User: Which surface does this nanobody cover on its target, the HigA family addiction module antitoxin from Aminobacterium sp. MB27-C1?

Target: MSNRKEKNMCKIEYDNILAFHPGFYLKELIEDMEITQDEFAKRLDISSKHLSEILSGKASVHEDVAMKLATVLGTSAGLWLNLQAKYNEKCEVIRSDRAELTSPQI

Starting nanobody: DVQLQASGGGSVQAGGSLRLSCVASQNIITYSILGWYRQVPGSQRERVALILDNLILYAGSVEGRFTISRDNAKNSIYLQMNNLKPEDSAVYYCRAMFGGSYWGQGTQVTVSS

Folding the sequences together gives this model.
Amino acid sequence: MSNRKEKNMCKIEYDNILAFHPGFYLKELIEDMEITQDEFAKRLDISSKHLSEILSGKASVHEDVAMKLATVLGTSAGLWLNLQAKYNEKCEVIRSDRAELTSPQI
Amino acid sequence: DVQLQASGGGSVQAGGSLRLSCVASQNIITYSILGWYRQVPGSQRERVALILDNLILYAGSVEGRFTISRDNAKNSIYLQMNNLKPEDSAVYYCRAMFGGSYWGQGTQVTVSS
Repeated sequence: MSNRKEKNMCKIEYDNILAFHPGFYLKELIEDMEITQDEFAKRLDISSKHLSEILSGKASVHEDVAMKLATVLGTSAGLWLNLQAKYNEKCEVIRSDRAELTSPQI
Repeated sequence: DVQLQASGGGSVQAGGSLRLSCVASQNIITYSILGWYRQVPGSQRERVALILDNLILYAGSVEGRFTISRDNAKNSIYLQMNNLKPEDSAVYYCRAMFGGSYWGQGTQVTVSS
């Protein structure tokens, strides 16, 4: 049984804004494939720790991992890079909105 | 509890078309990973098409012939199947994933030579 106590950053919700990290989609796909995360990491040729960080939203998907995902899953690498960019963009909107709410207004 | 109701299956000649529909009992389609799967008795379930946010994946065997879509206002997902082949014969299942997995009961598609 896992003793993992990680904050999950794969889905962030603030007001009417939702941000989904590529790890959210990958976690669902791994469950669909009925394999362990360790086995998926092996197929990707990355460490289980690195995959765990992606699946929890703590690590970004960059070009090297995106190309490995494309190979293993039969997708384009661009799909994963676009999902990461969309997540980053929405997180920045959420961060800016929170900063606006805490700033004095004249 | 969320339920998915799939429909639109039937019998058709090769080269024909069918449109499958799947209606969710609650408004979950907007935020879910959505898909269509198929299974022939005695075989593993095969992923046919997925919607991840606004991006779409197809199995190579159906790409160019099948189109997955959704209508958030009607809580529905669709699979338009064109140029059907005998090897497309299967029970088709819709699926919605959002922190869990919900399956439709399936609808039979039979394609004759």

Model: The modelled site is mostly helical, with some strand and loop, and mixes aromatic rings and leucines with charged side chains. Every structure and binding outcome here comes from computation, not experiment. Numbering runs sequentially along each chain, with no antibody scheme. Each trial alters the reference, meaning the best binder so far, and is compared with it.

User: What do D53S, L57P and G99R do to the starting nanobody?

Model: They are predicted to weaken binding, so the start remains the reference. Neither design can be placed reliably on the target, which leaves no contacts to explain the effect of these CDR2 and CDR3 changes.

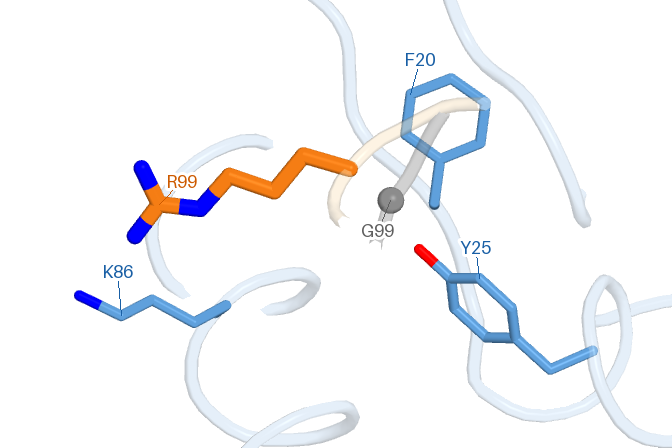
G99R near target F20, Y25 and K86, with the old binder overlaid on the new pose, the old side chain gray, the new one orange and target residues blue. Each close-up shows one of several predicted models, with close polar atoms joined by dashes; the discussion ignores those that don't recur across predictions.

User: And T30R and S32A in CDR1, with L55S in CDR2?

Model: This is expected to be a much stronger binder, and it becomes the reference. The nanobody now has a defined position, with its S55 against target L79, while its R30 and A32 make no consistent contact. The gain cannot be assigned to any one change.

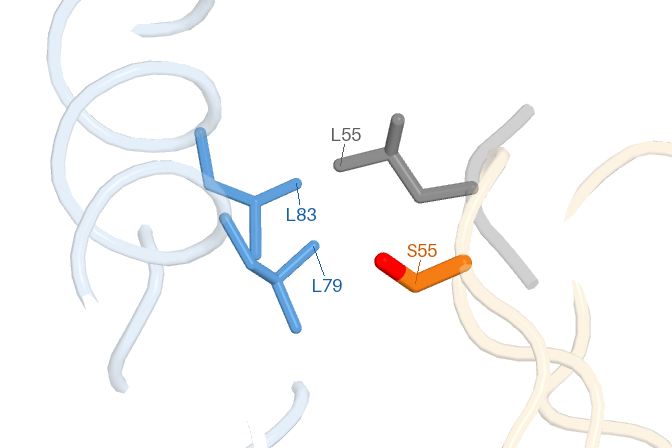
L55S beside target L79 and L83.

User: What about I56P in CDR2, with M97K and F98G in CDR3?

Model: The set is predicted to be harmless but no improvement, so the reference stays. Binder M97 rests against target E28; lysine adds a salt bridge there and reaches F24. Removing the binder's F98 ring gives up packing on target F20 and F24, though the glycine backbone hydrogen bonds to K11. Position 56 has no steady partner either way.

The binder also shifts: its A32 meets target F20, F24 and Y25, its Y31 leaves target L18 and F20, and its I33 leaves target L29. Gains and losses plausibly cancel.

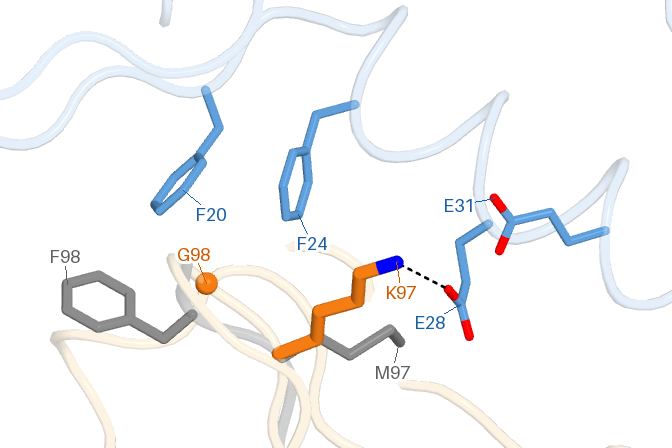
F98G and M97K near target F20, F24, E28 and E31, with the old binder overlaid on the new pose.

User: How do L57T, R95H, M97Y and G100R fare?

Model: They are predicted to be very harmful. In the reference, binder L57 touches target T75, binder R95 pairs with target D32, and binder M97 and the G100 backbone both engage target E28. The variant has no reliable placement. Losing arginine's charge beside an acidic surface may contribute.

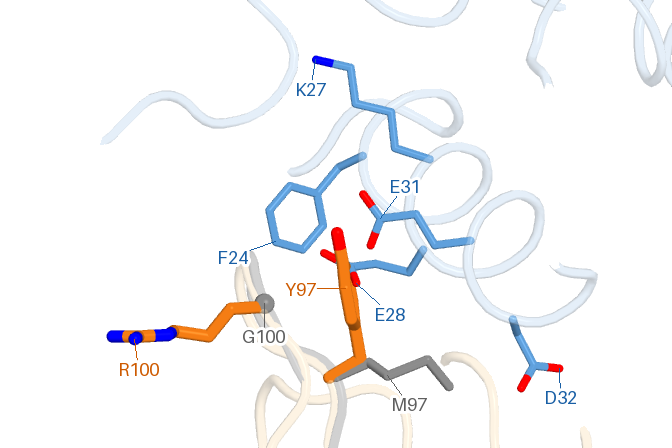
M97Y and G100R overlaid on the reference pose, near target F24, E28, E31 and D32.

User: What comes of Y31F, I33L, L50F and R95S?

Model: A much weaker binder is expected, again with no dependable placement. Beforehand, binder Y31 lies against target L18 and F20, binder I33 against target Y25 and L29, and binder L50 grazes that same leucine. Serine at 95 cannot keep the salt bridge to target D32, but altered hydrophobic shapes could matter too.

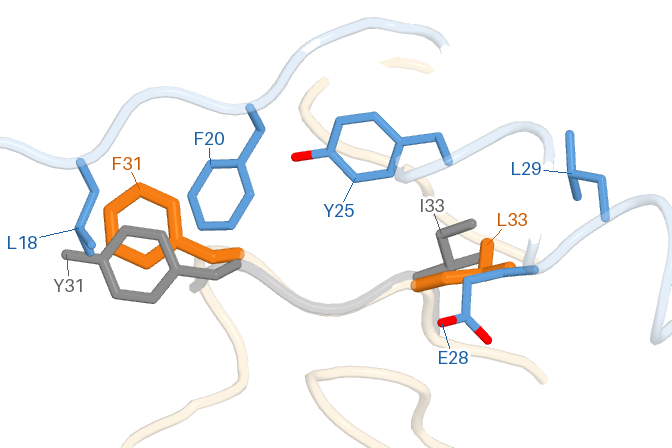
Y31F and I33L overlaid on the reference pose, near target L18, F20, Y25 and L29.

User: Suppose Y31F is combined with I56P, M97K and F98G.

Model: That is predicted to strengthen binding, and all four changes carry forward. The binder shifts, setting its A32 against target F20, F24 and Y25. Its K97 touches target F24 and pairs with E28, while its G98 only skims the surface. The binder gives up its I33 contact with target L29, its R95 bridge to target D32 and its G99 backbone bond to target E28.

The other three changes were neutral together, so Y31F makes the difference in this background. Yet F31 keeps neither of tyrosine's contacts with target L18 and F20, and the contacts do not explain why removing the hydroxyl helps.

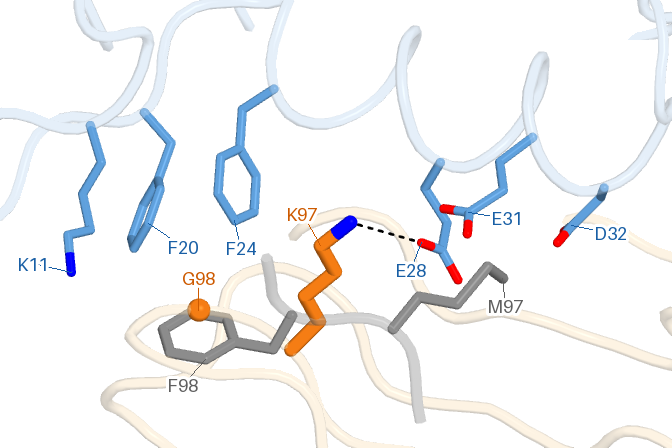
F98G and M97K near target K11, F20, F24 and E28.

User: What happens with A32S, I33A, K97M and G98F?

Model: Binding is predicted to weaken sharply. Binder S32 keeps alanine's aromatic neighbours, but shortening I33 loses its packing on target F24, Y25 and E28. Methionine at 97 cannot form the salt bridge to target E28, and binder Y37 loses its hydrogen bond to that glutamate. The shifted pose brings new contacts, including binder F98 on target L18 and F20, which apparently fail to compensate.

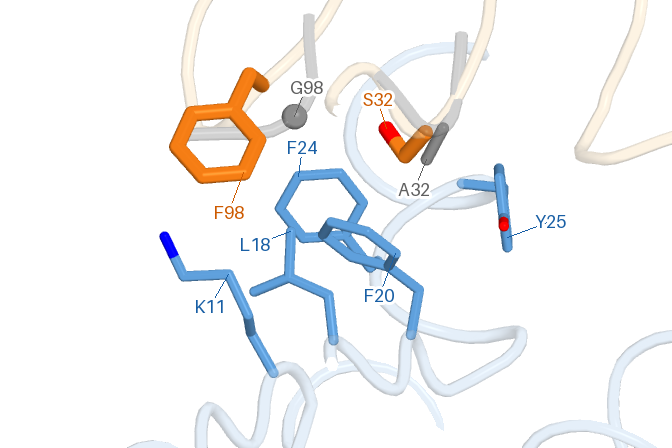
A32S and G98F near target L18, F20, F24 and Y25.

User: And G99L alone?

Model: This change is predicted to be helpful and joins the reference. Glycine only brushes target K11, whereas leucine makes a backbone hydrogen bond to it and lies against target E13 and L18. The gain belongs to this one change, probably because it gives CDR3 a hold on the target's strand residues.

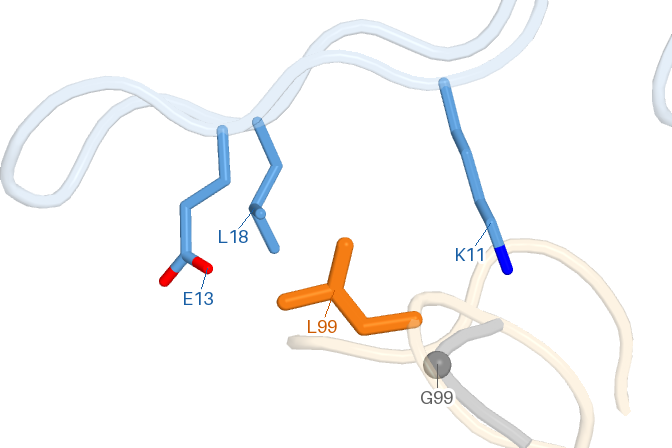
G99L beside target K11, E13 and L18.

User: What do L57T, R95G and K97F do?

Model: They are predicted to weaken binding greatly, leaving no reliable pose. In the reference, binder R95 and K97 both form salt bridges with target E28, and binder L57 rests on target L29. Removing both positive charges is a likely cause, though the smaller, more polar threonine may add to it.

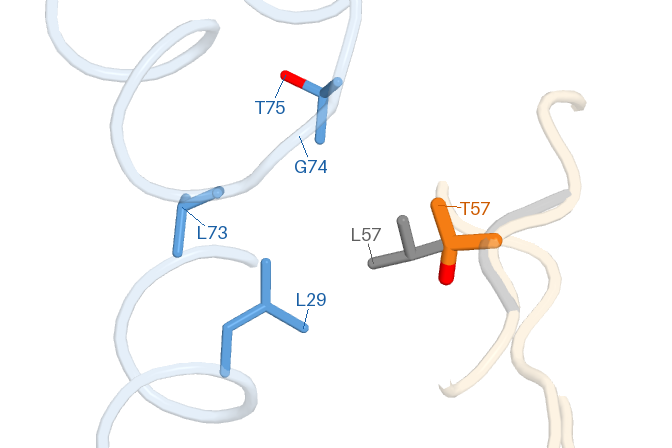
L57T overlaid on the reference pose, near target L29, L73, G74 and T75.

User: How about I33T, L52R, D53F and L99V?

Model: This trial is expected to give a far weaker binder, whose position is uncertain. Binder I33 and L52 normally share target Y25, with L52 also reaching target L79. Binder D53 pairs with target K86, and binder L99 covers target L18. Putting polar groups into hydrophobic contacts while removing a salt bridge plausibly mismatches both kinds of surface.

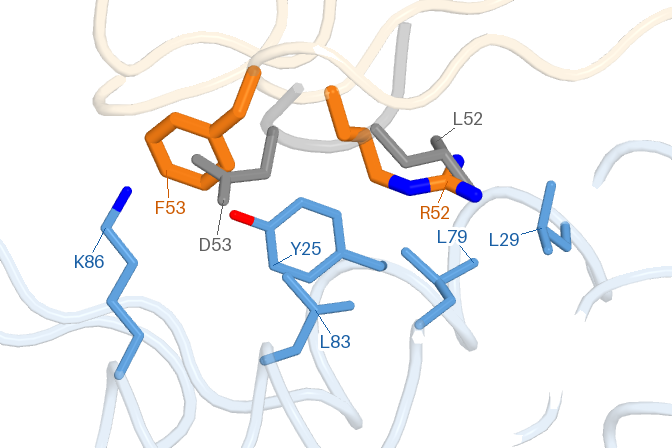
D53F and L52R overlaid on the reference pose, near target Y25, L79, L83 and K86.

User: What about R30T, L52M, D53N and L99R?

Model: The combination is predicted to be harmful. In the reference, binder R30 pairs with target E13 and touches L18; threonine does neither. Binder N53 loses the bridge to target K86, and binder M52 trades target L79 for L29. Arginine at 99 keeps leucine's contacts and adds a bridge to target E13, but that seems too little to offset the losses.

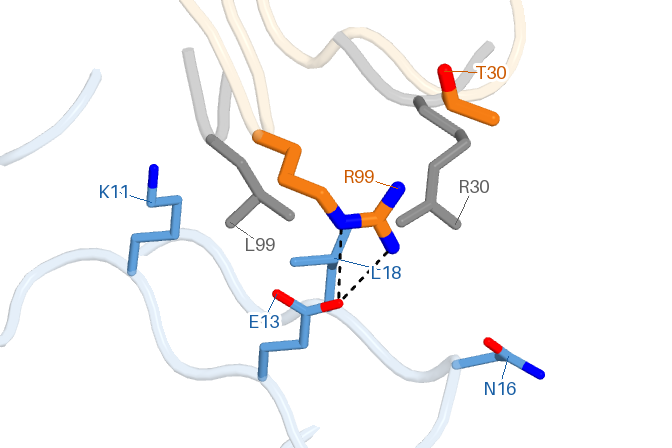
L99R and R30T near target K11, E13, N16 and L18.

User: And R30K, S55R, K97W and G98A?

Model: A large loss of binding is predicted. Lysine at 30 keeps the charge but loses target E13 and L18, suggesting that arginine's reach or shape matters. Tryptophan at 97 touches target F24 and E28 without a salt bridge, and binder R47 stops packing against target D32. Binder R55 makes fuller contact with target L79, while binder A98 stays as marginal as glycine.

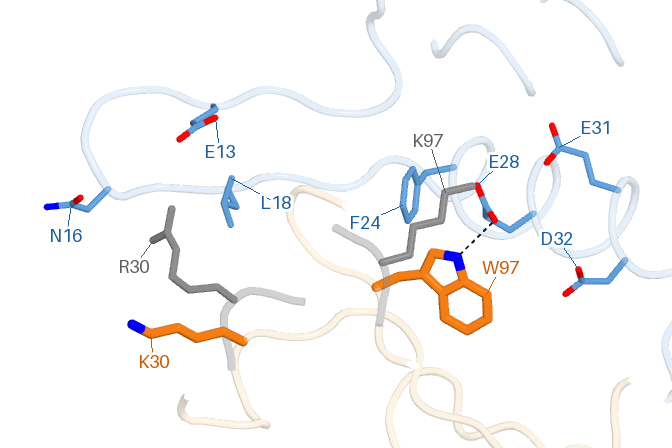
K97W and R30K near target E13, L18, F24 and E28.

User: What follows from A32V, L52F, D53I and G98N?

Model: The variant is expected to be a weaker binder. Its F52 reaches further, adding target L29 and W80, but its V32 leaves target F20 and F24, and its I53 cannot pair with target K86. Its N98 makes only glancing contact. As the pose moves, binder R30 also loses target E13 and L18. The added bulk may displace the binder from a better fit.

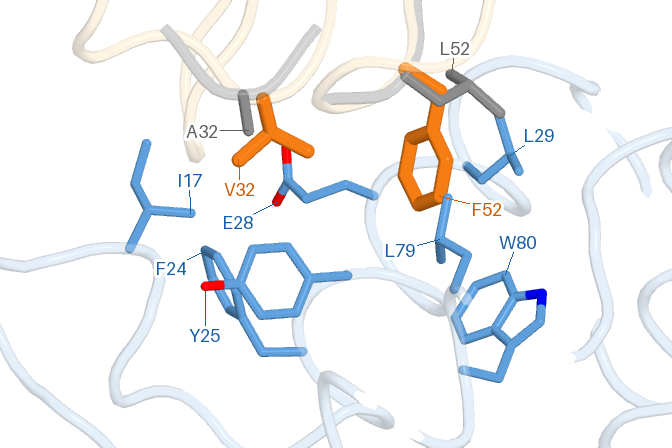
L52F and A32V near target F24, Y25, L29, L79 and W80, with the old binder overlaid on the new pose.

User: How do S55V, L99D and G100S compare?

Model: They are predicted to be strongly harmful. Aspartate at 99 gains a salt bridge to target K11, but sits near the like charge of E13 and loses leucine's backbone bond and packing on L18. Binder R30 also loses its bridge to target E13. Binder V55 touches target L79 and position 100 stays unengaged, so the disturbance around 99 is the likelier explanation.

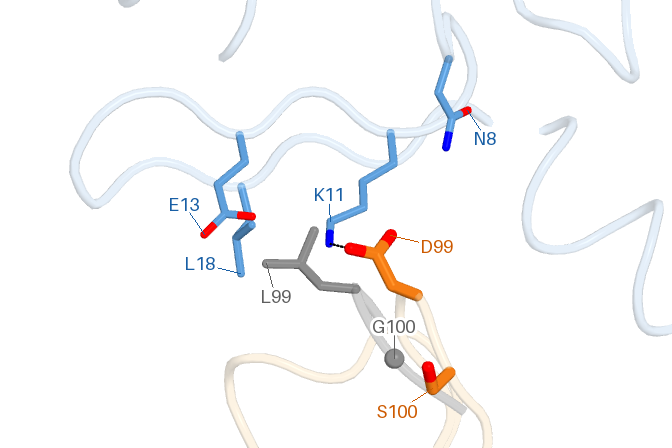
L99D and G100S near target N8, K11, E13 and L18.

User: What about I33P, S55P, R95N and L99M?

Model: Predicted binding weakens greatly, and no trustworthy pose remains. The changes replace the isoleucine lying on target F24 and Y25, an arginine paired with target E28 and the leucine on target L18. Prolines restrict the backbone and could distort CDR1 and CDR2, even though binder S55 only grazes target L79.

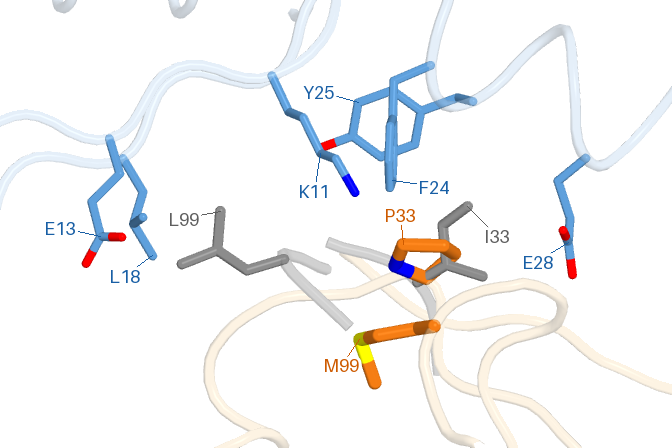
L99M and I33P overlaid on the reference pose, near target E13, L18, F24 and Y25.

User: And L52I, L57V and L99I?

Model: These are predicted to weaken binding, despite their similar chemistry. Binder I52 adds target L83, and binder I99 adds packing on target K11 and F20. Meanwhile, position 57 moves from target L29 to T75, and binder D53 leaves target Y25. The contacts offer no clear cause, though all three new side chains branch closer to the backbone and may fit less comfortably.

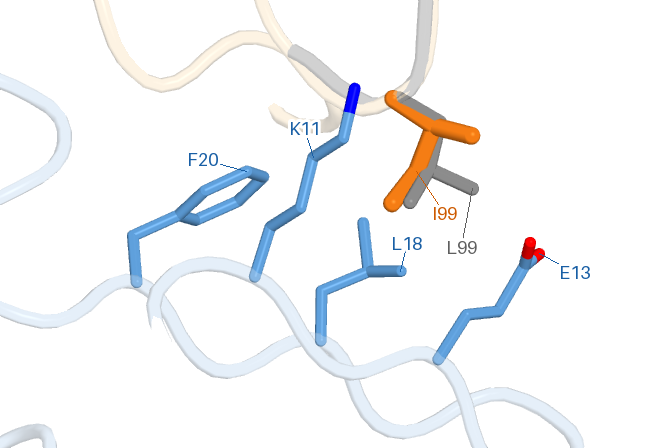
L99I beside target K11, E13, L18 and F20.

User: What do A32P, I33F, D53H and L99P give?

Model: They are expected to give a much weaker binder. Positions 32 and 33 both lose target F24. Histidine at 53 still touches target K86 but forms no salt bridge, and proline at 99 keeps the backbone bond to target K11 while losing E13 and L18. Contacts thin across all three CDRs, so the damage may be shared.

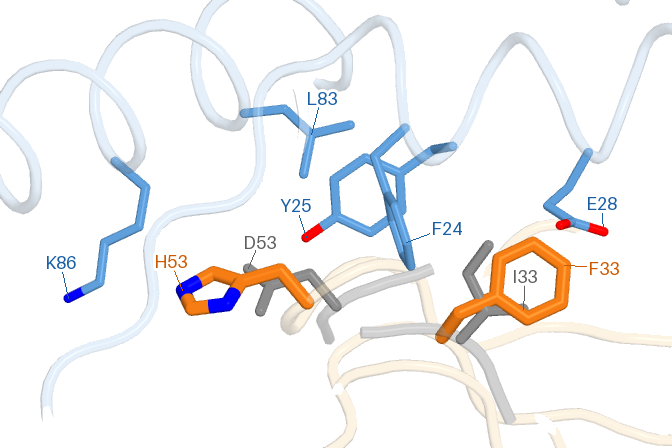
I33F and D53H near target F24, Y25, E28, L83 and K86.

User: How about I29S, G98S and L99D?

Model: This trial is predicted to be very harmful. Binder position 29 has no steady contact before or after, and binder S98 gains target F20. Binder D99 again pairs with target K11 while lying close to E13, and binder Y37 loses packing on target D32. Both variants carrying L99D fare badly, which suggests repulsion and lost leucine packing, although neither isolates the change.

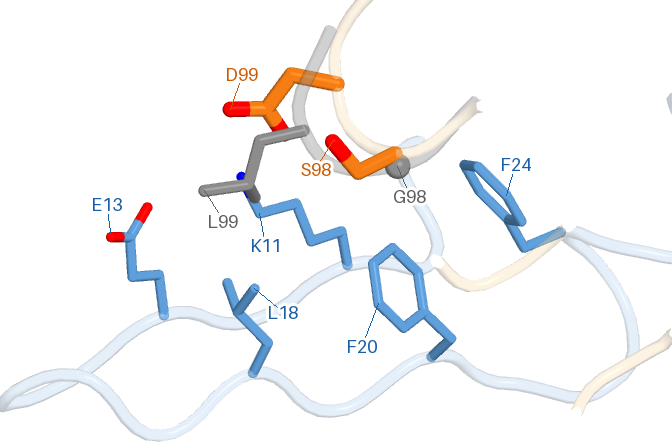
L99D and G98S near target K11, E13, L18, F20 and F24.

User: What happens with R30Q, D53E and K97R?

Model: Predicted binding is essentially unchanged, and the reference stays. Glutamine at 30 gives up the bridge to target E13. Glutamate at 53 preserves the one to target K86, and arginine at 97 pairs with both target E28 and D32, while binder R95 switches from the former to the latter. Keeping these charges matched may offset the loss at 30.

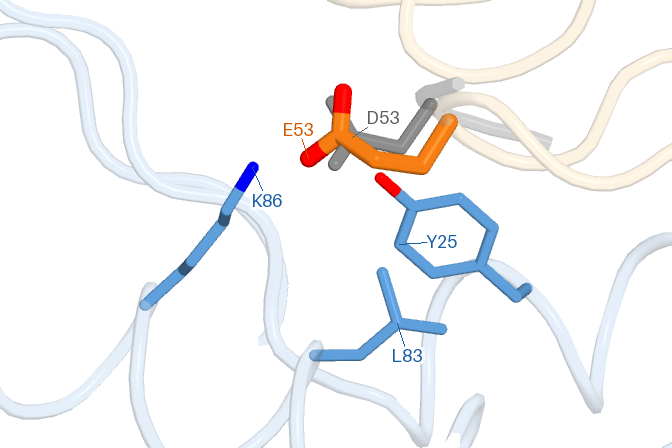
D53E beside target Y25, L83 and K86.

User: Which design is best overall?

Model: It is the reference carrying T30R, Y31F, S32A, L55S, I56P, M97K, F98G and G99L. It is expected to be a far stronger binder than the start, and its interface is modelled with confidence.

Final nanobody: DVQLQASGGGSVQAGGSLRLSCVASQNIIRFAILGWYRQVPGSQRERVALILDNSPLYAGSVEGRFTISRDNAKNSIYLQMNNLKPEDSAVYYCRAKGLGSYWGQGTQVTVSS

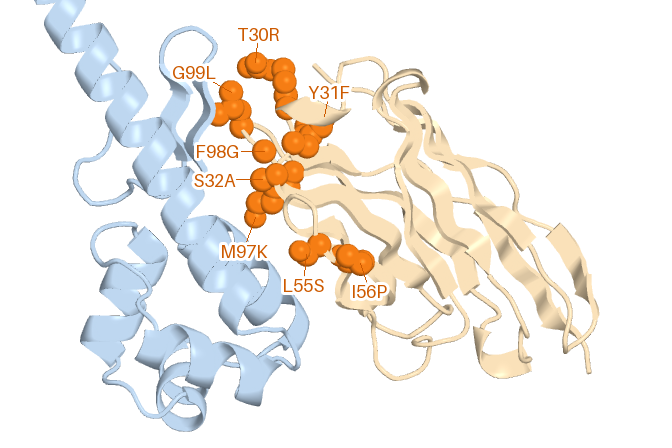
The whole final complex, with the target pale blue, the binder pale orange and side chains that differ from the start as orange spheres.

User: What does this target want from a binder?

Model: The predictions favor compact hydrophobic packing surrounded by matched charges. Binder A32 and I33 cover the target's aromatic patch of F20, F24 and Y25. Leucines suit binder position 52, against target Y25 and L79; position 57, against target L29; and position 99, against target E13 and L18 with a backbone bond to K11. The last has the most direct support.

They also favor positive side chains at binder 95 and 97 facing target E28, and an acid at 53 facing target K86. Arginine at 30 pairs with target E13, though it appears replaceable in one combination. In the framework, binder Y37 hydrogen bonds to target E28 and D32, and binder R47 pairs with D32, but neither is varied.

The predictions disfavor aspartate at 99, loss of the charges at 53, 95 or 97, extra bulk at 32 and replacement of I33. Those warnings come from grouped changes, so each is an inference about the individual position.